# Mutating an antibody against a phosphopantetheine-binding protein

The target is a phosphopantetheine-binding protein from uncultured Aquimarina sp.

Target sequence: QTDLEKALCDIWVSVLGIEQVGITDHFFKIGGNSILAMQLVHKISEQQSINIKVYDLFKFPTIKQLLEYTTKEESVEIPKLSERITPLSFSQQR

Starting antibody Fv, numbered sequentially along each chain: VH: QVQLVQSGAEVKKPGASVKVSCKASGYTFTDYIISWVRQAPGQGLEWMGWIKPADDFASYNQKLQGRVTMTTDTSTSTAYMELRSLRSDDTAVYYCAREESPFIPEGEYWGQGTLVTVSS VL: DIVMTQSPDSLAVSLGERATINCKSSQSLYFSNMNKNLLTWYQQKPGQPPKLLIYWASKRASGVPDRFSGSGSGTDFTLTISSLQAEDVAVYYCQSLFNLKLTFGQGTKLEIK

Modelled complex:
């Protein structure tokens, strides 16, 4: 279990108010809802700098699934950051 | 072609249960949710719940709590809705519908509807 | 538990004229995570299942004619048919998504005057 997995488990526990969670536990089946999901994605962005939407959590409701999605999304999305960044940071690193 | 085919009409007595099936074809069953909606004669639409076949997570109308169970069988691409403790005001046409998700209702297809009549 | 109220319950509009249907929710439908209002409009013709018209308050579904438009935000929403056609005779329903639950309004019957 990676440090990131442990951190996300802690966020799950904090948001859901439960004792512990595994990386295969389904957020919505163990007490999550849309309001708690918004809190969850906010904490993930704030604490881990990972930006996900509630819709992504609906599609990928476990920590394991979500990390697999975000890892794949980040490797695909790296070139797309250049679309909003000036030549200083991205367009000069082709 | 996407198609949702529902089981045939049913006549039930008060206190019984009914289980309506919705057989899906023409798409990957686990990629979409199935929503159940009913309509009493001459009345508006009432959402009953939806189920996500990929993981069996479901959301239900609170008014029907305790009486409705939604299930799926991914091996036959079939969704089921069971309504228990039937009353005369459960007489309605029951629809299943496919949607991409509760957040994105695109990809919508409806079954033909199933009339359930509850009478003594 | 959210309440969806449509107005009017029924209306009659002459062919080619504008029809306006209102929908009010008891809770804001703005979902900040998606930056969308989770409000959907359906059309139901006699003897048929409903048909999706508009979602996210203002986005027309595929194949829906340009004369249909949706507007509004928060708790107040409007469906507009800019030039009524004969085939638009139907009952129109708004529907909310709130906390993973869907709720229909009571419906608005639209007829030709």
């Amino acid at each position: 279990q990676t440090d990131l997995e442990k951190a996300l488990c802690d966020i799950w526990v904090s948001v859901l108010g439960i004792e512990q969670v595994g990386i295969t536990d389904h957020f919505f089946k163990i007490g999550g809802n849309s309001i708690l999901a918004m809190q969850l994605v906010h904490k993930i962005s704030e604490q881990q700098s990972i930006n996900i939407k509630v819709y992504d959590l609906f599609k990928f409701p476990t920590i394991k699934q979500l990390l697999e999605y975000t890892t794949k999304e980040e490797s695909v999305e790296i070139p797309k950051l250049s679309e909003r960044i000036t030549p200083l940071s991205f367009s000069q690193q082709r | 072609q996407v198609q949702l085919v529902q089981s045939g009409a049913e006549v039930k007595k008060p206190g019984a249960s009914v289980k309506v099936s919705c057989k899906a074809s023409g798409y990957t069953f686990t990629d979409y949710i199935i929503s159940w909606v009913r309509q009493a004669p001459g009345q508006g639409l009432e959402w009953m719940g939806w189920i996500k076949p990929a993981d069996d997570f479901a959301s239900y109308n609170q008014k029907l709590q305790g009486r409705v169970t939604m299930t799926t069988d991914t091996s036959t691409s079939t969704a089921y809705m069971e309504l228990r403790s039937l009353r005369s005001d459960d007489t309605a046409v029951y629809y299943c519908a496919r949607e991409e998700s509760p957040f994105i209702p695109e990809g919508e297809y409806w079954g033909q509807g199933t009339l359930v009549t509850v009478s003594s | 538990d959210i309440v969806m109220t449509q107005s009017p319950d029924s209306l009659a509009v002459s062919l080619g004229e504008r029809a306006t249907i209102n929908c009010k929710s008891s809770q804001s439908l703005y979902f900040s995570n998606m930056n969308k209002n989770l409000l959907t409009w359906y059309q139901q013709k006699p003897g048929q299942p409903p048909k999706l018209l508009i979602y996210w308050a203002s986005k027309r579904a595929s194949g829906v004619p340009d004369r249909f438009s949706g507007s509004g935000s928060g708790t107040d929403f409007t469906l507009t048919i800019s030039s009524l056609q004969a085939e638009d005779v139907a009952v129109y329903y708004c529907q909310s998504l709130f906390n993973l639950k869907l709720t229909f309004g009571q419906g608005t019957k639209l007829e030709i005057k």

Every structure and outcome here is a computed prediction, untested by experiment.

1. How is light N99D predicted to bind compared with the starting design? About equally. In CDR-L3, the asparagine hydrogen-bonds to the backbone of target S34, whereas the aspartate only grazes target N33 and S34 in a shifted pose. Losing that bond appears to cost little, and the starting design stays.

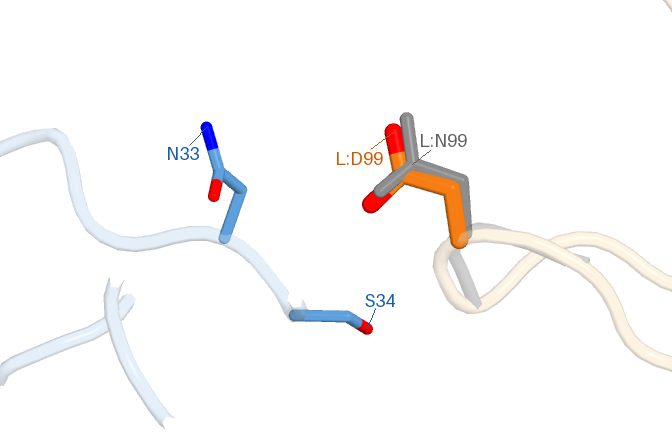
Light N99D near target N33 and S34, with the old side chain gray, the new one orange and target residues blue. Only one of the repeated predictions is pictured each time, with dashes for its possible hydrogen bonds; the text follows the consensus of the predictions, so the two can differ.

2. Would you expect heavy E100M + I104L with light S32V + N33K to destabilise the complex? Yes, severely: the model finds no reliable binding mode. Methionine cannot keep the hydrogen bond from heavy E100 to target Y55, and light K33 would bring a positive charge near target K53. Either could hurt, but the mutations cannot be judged separately.

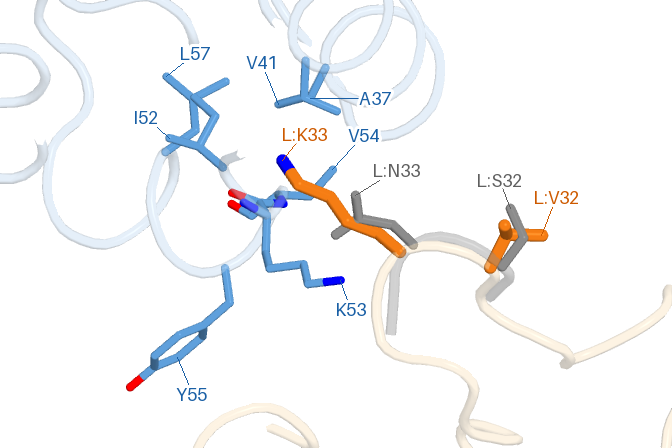
Light N33K + S32V with target V41, K53, V54 and Y55.

3. Is light N33D likely to gain or lose affinity? It is predicted to gain, and becomes the best design so far. This CDR-L1 residue gives up a backbone hydrogen bond to target K53 but still rests against K53 and V54, keeps its bond to the V54 backbone, and now reaches M38. A negative charge beside the target lysine plausibly helps.

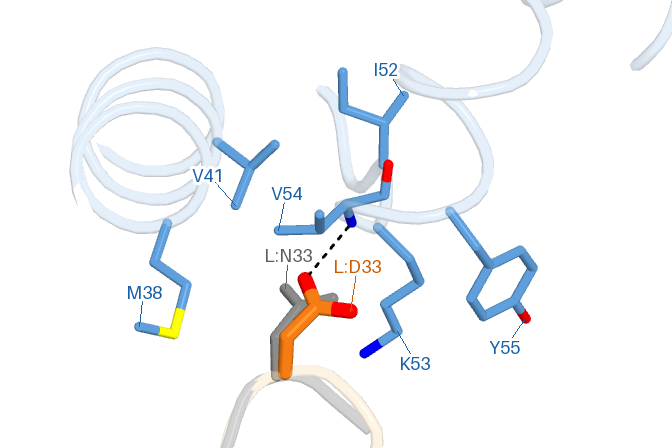
Light N33D with target M38, K53 and V54.

4. Does heavy F103Y + light D33N outperform the best design so far? No, it is predicted to underperform. The tyrosine in CDR-H3 keeps the contacts with target V54 and F58, adds Y55 and hydrogen-bonds to S34, while light N33 loses M38. Undoing round 3 could explain the decline, so the tyrosine's own effect is unclear.

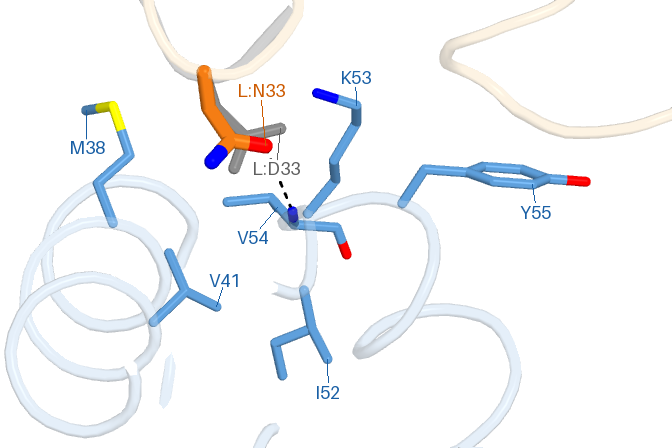
Light D33N with target M38, K53 and V54.

5. Is heavy F57I predicted to bind more weakly or more strongly? The prediction is for weaker binding. The phenylalanine in CDR-H2 lies against target H26, F28 and K29; isoleucine loses H26, and the pose moves. A broad, flat ring seems to cover this patch better than a branched side chain.

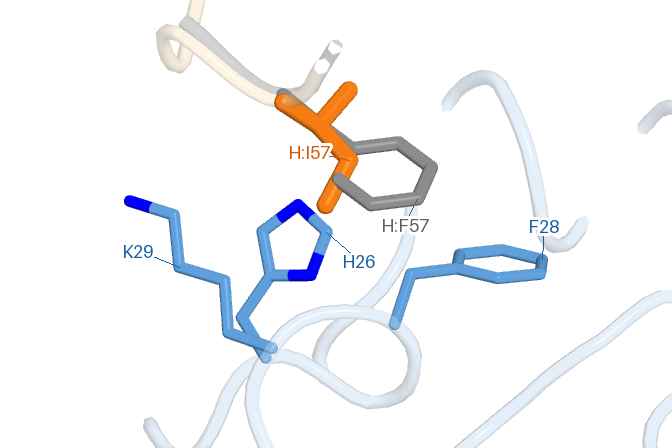
Heavy F57I with target H26, F28 and K29.

6. What does heavy W50I do to complex formation? It is predicted to leave it about unchanged, and is not kept. The tryptophan touches target F58, whereas isoleucine makes no lasting contact. Heavy F57 and light L100 now meet F58 instead, which may compensate.

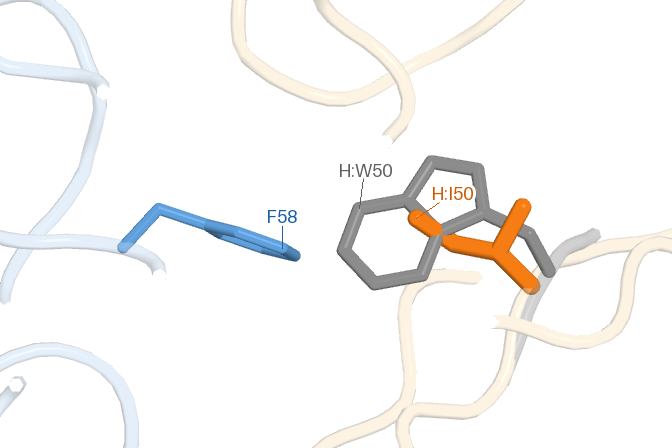
Heavy W50I with target F58.

7. How does heavy D31E + K52D with light D33F + L100D compare with the best design so far? Predicted binding is far weaker, with no dependable pose. Heavy D31 has no lasting contact to lose, but heavy K52 bonds to the backbone of target F58, and light L100 lies against target F28. Acids beside those rings could be costly, as could losing light D33.

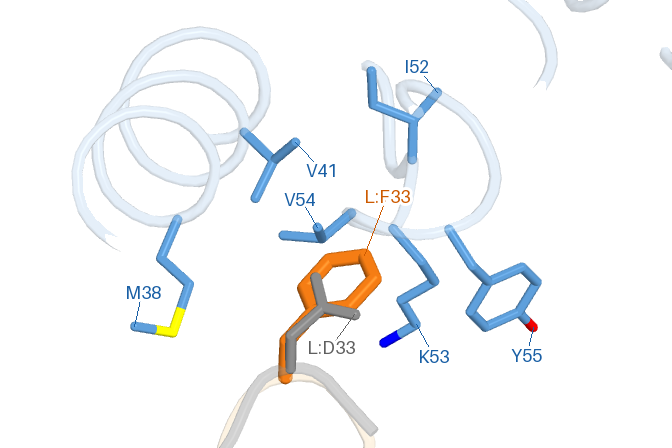
Light D33F with target M38, K53 and V54.

8. Should heavy D55S + light D33N destabilise the complex? Yes, greatly, and the model cannot place the antibody with confidence. Heavy D55 hydrogen-bonds to target H26 and, through its backbone, to K29; serine is shorter and uncharged. Asparagine at light 33 is compatible with a pose in earlier rounds, so suspicion falls on D55S or the combination.

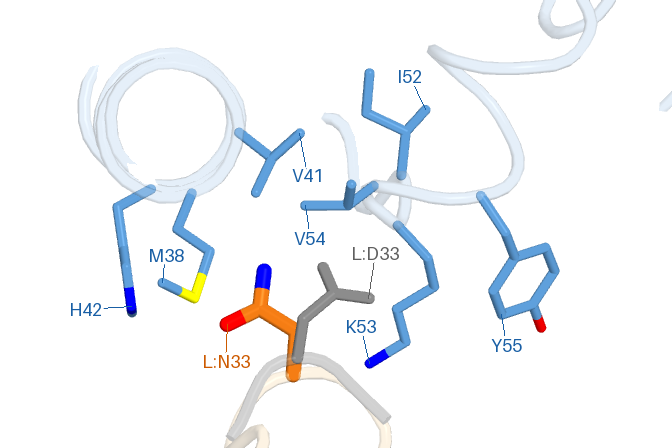
Light D33N with target M38, K53 and V54.

9. Is heavy D55I + light F31Y expected to gain or lose affinity? A large loss is predicted, leaving no trustworthy pose. The isoleucine side chain cannot hydrogen-bond to target H26, and tyrosine adds a hydroxyl where light F31 meets the nonpolar target M38 and V54. Both are plausible liabilities.

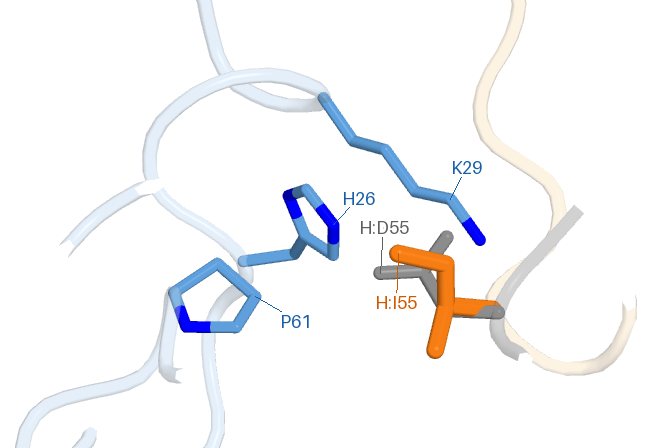
Heavy D55I with target H26, K29 and P61.

10. Can heavy Y32F + P102A with light F31Y + S32K beat the best design so far? No, it falls far short in the model, which settles on no binding mode. Heavy Y32 has no lasting contact and light S32 only brushes target M38, but heavy P102 rests on target F58 and may stiffen CDR-H3. Light F31Y recurs in a poor variant, again without being tested alone.

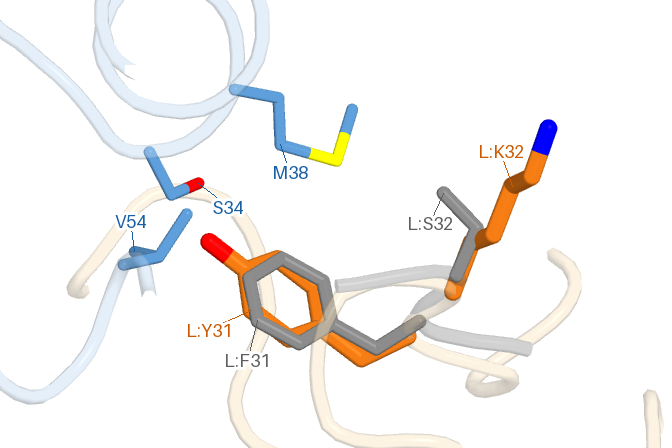
Light F31Y + S32K with target S34, M38 and V54.

11. Would heavy F57R + light D33L be expected to bind more weakly or more strongly? Much more weakly, by prediction, and with no convincing pose. Arginine replaces the ring on target H26 and F28 with a positive charge near K29. Leucine removes both the charge beside target K53 and a side chain able to hydrogen-bond. The loss may come from either site.

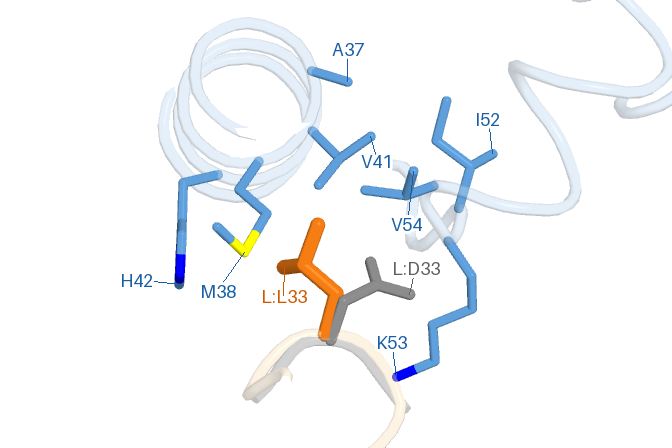
Light D33L with target M38, K53 and V54.

12. How does light F31M + N99D affect complex formation? It is predicted to favour it, and both mutations are carried forward. Methionine covers target M38 and V54 as phenylalanine did, perhaps fitting more flexibly. Light N99 by now only skims target N33, S34 and I35, whereas aspartate hydrogen-bonds to the S34 backbone. N99D is neutral in round 1, but the background has changed, so the credit stays with the pair.

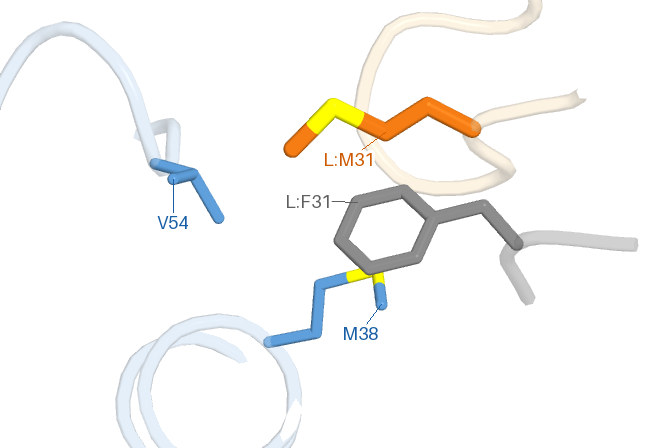
Light F31M with target M38 and V54.

13. How is heavy E99G + light Y30F expected to bind relative to this design? Much the same, the model suggests, so neither is adopted here. Neither position holds a contact with the target before or after. A hydrogen bond from heavy K52 to the backbone of target K59 disappears at no evident cost.

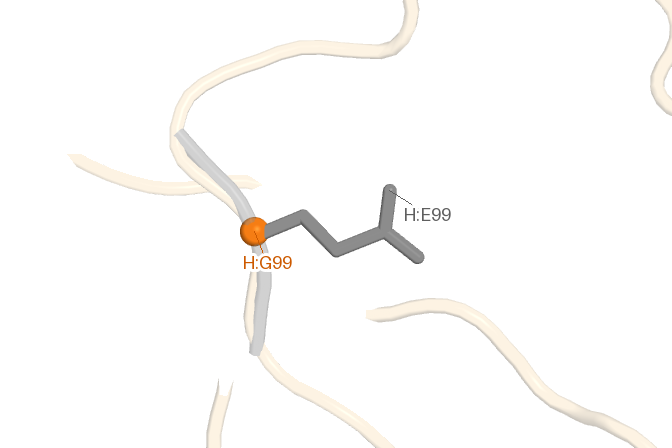
Heavy E99G, with no target residue close enough to be drawn.

14. Would you expect heavy D56G + I104N with light Y30F + L102F to destabilise the complex? No, it is likely stabilised, and all four are kept. Heavy 56 only grazes target K29 before and after, and the others have no lasting contact. Elsewhere, heavy E100 settles against target Y55 and light D99 against S34, while heavy K52 loses its bond to K59 and heavy S101 leaves F58. The loops may be adjusting, but the contacts do not clearly explain the gain.

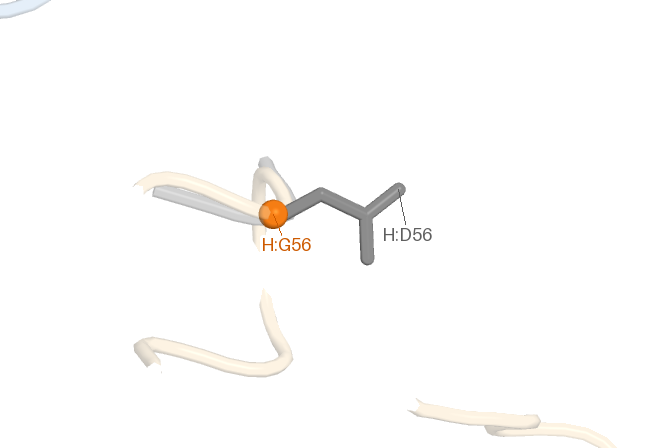
Heavy D56G, with no target residue near enough to be shown.

15. Is heavy I33L + K52R + D55E + E100D likely to gain or lose affinity? It is predicted to lose heavily, with no credible pose. Each swap preserves chemical character but changes shape or reach. Heavy I33 and K52 touch target F58, while heavy D55 and E100 hydrogen-bond to target H26 and Y55 respectively, so precise geometry probably matters somewhere in this set.

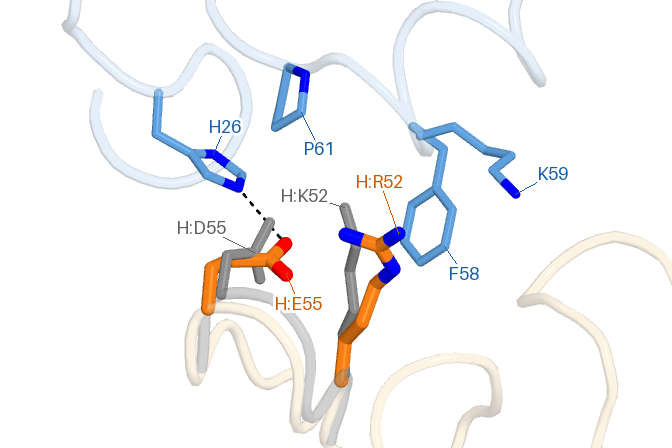
Heavy D55E + K52R with target H26, F58, K59 and P61.

16. Does heavy F57Q + light L100S outperform the best design so far? No, its predicted binding is far poorer. Glutamine keeps target H26 and F28 but trades K29 for F58, and serine leaves F28 to hydrogen-bond with S34. The pose shifts, also parting heavy I33 from target F58, light D33 from M38 and light D99 from its packing on S34. Polar groups seem a poor substitute for hydrophobic cover on F28.

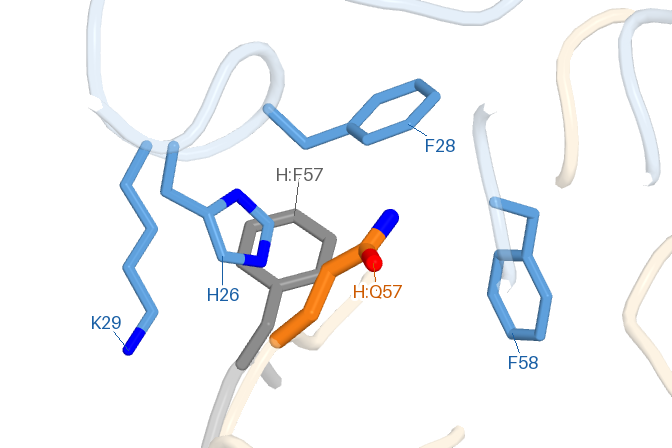
Heavy F57Q with target H26, F28, K29 and F58.

17. Is heavy F103L predicted to bind more weakly or more strongly? Its modelled binding is far weaker. Phenylalanine spans target V54, Y55 and F58, and leucine no longer reaches V54. Heavy I33, W50 and K52 also lose their packing on F58, although light L100 picks it up. The ring appears to seat the surrounding residues as well as making its own contacts.

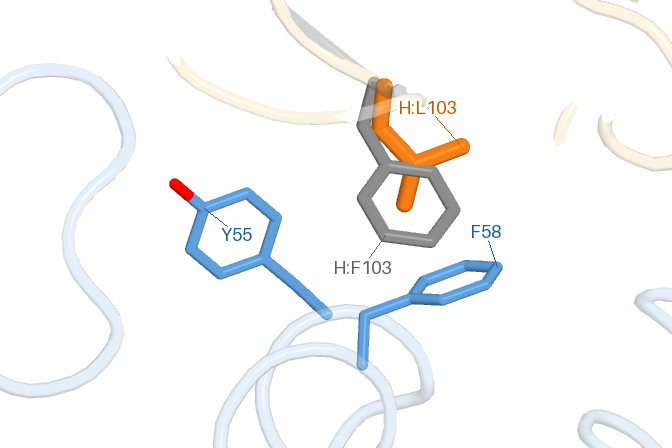
Heavy F103L with target Y55 and F58.

18. What does light D33N + D99N do to complex formation? It is predicted to disfavour it. Both asparagines keep the hydrogen bonds to the target backbone, but light 33 loses target K53, light 99 shifts its packing from S34 to I35, and heavy E100 stops packing on Y55. Charge may therefore matter beyond hydrogen bonding, at least at light 33, as round 3 suggests.

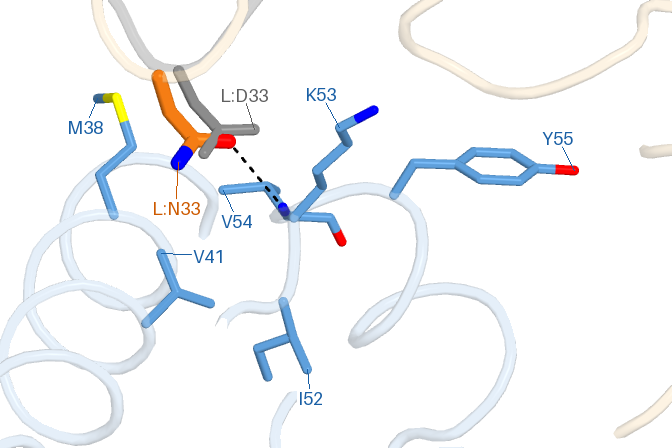
Light D33N with target M38, K53 and V54.

The best design overall comes from round 14 and carries heavy D56G + I104N with light Y30F + F31M + N33D + N99D + L102F. It is predicted to bind far better than the start, and its interface is modelled with confidence.

Final sequence: VH: QVQLVQSGAEVKKPGASVKVSCKASGYTFTDYIISWVRQAPGQGLEWMGWIKPADGFASYNQKLQGRVTMTTDTSTSTAYMELRSLRSDDTAVYYCAREESPFNPEGEYWGQGTLVTVSS VL: DIVMTQSPDSLAVSLGERATINCKSSQSLFMSDMNKNLLTWYQQKPGQPPKLLIYWASKRASGVPDRFSGSGSGTDFTLTISSLQAEDVAVYYCQSLFDLKFTFGQGTKLEIK

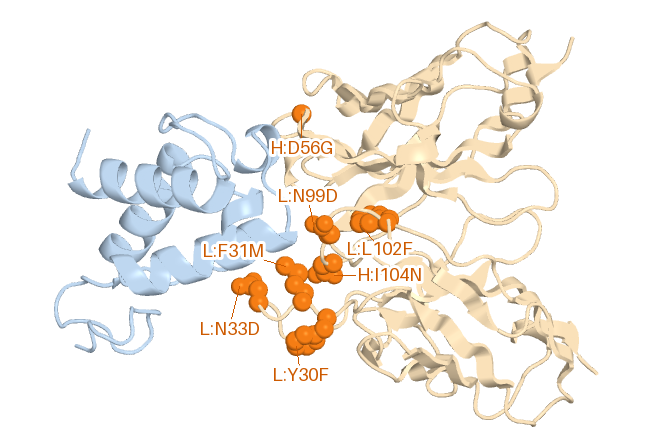
The final complex, with the target pale blue, the antibody pale orange and side chains that differ from the start as orange spheres.

So what does this target want? The predictions favour aromatic rings at heavy 103, over target V54, Y55 and F58, and at heavy 57, over H26, F28 and K29. Heavy I33, W50, K52 and P102 surround target F58, though W50 can give way to isoleucine. Nonpolar light M31 and L100 cover target V54 and F28.

Among polar positions, the predictions favour aspartate at light 33, beside target K53 and the V54 backbone, and less certainly at light 99, by S34. They also support keeping heavy D55 for target H26, heavy E100 for Y55 and heavy K52 for the F58 backbone, although these are only changed in combinations. They argue against replacing the rings at heavy 57 and 103 with aliphatic side chains, putting polar groups against target F28, removing the charge at light 33, or altering several hydrogen-bonding residues at once.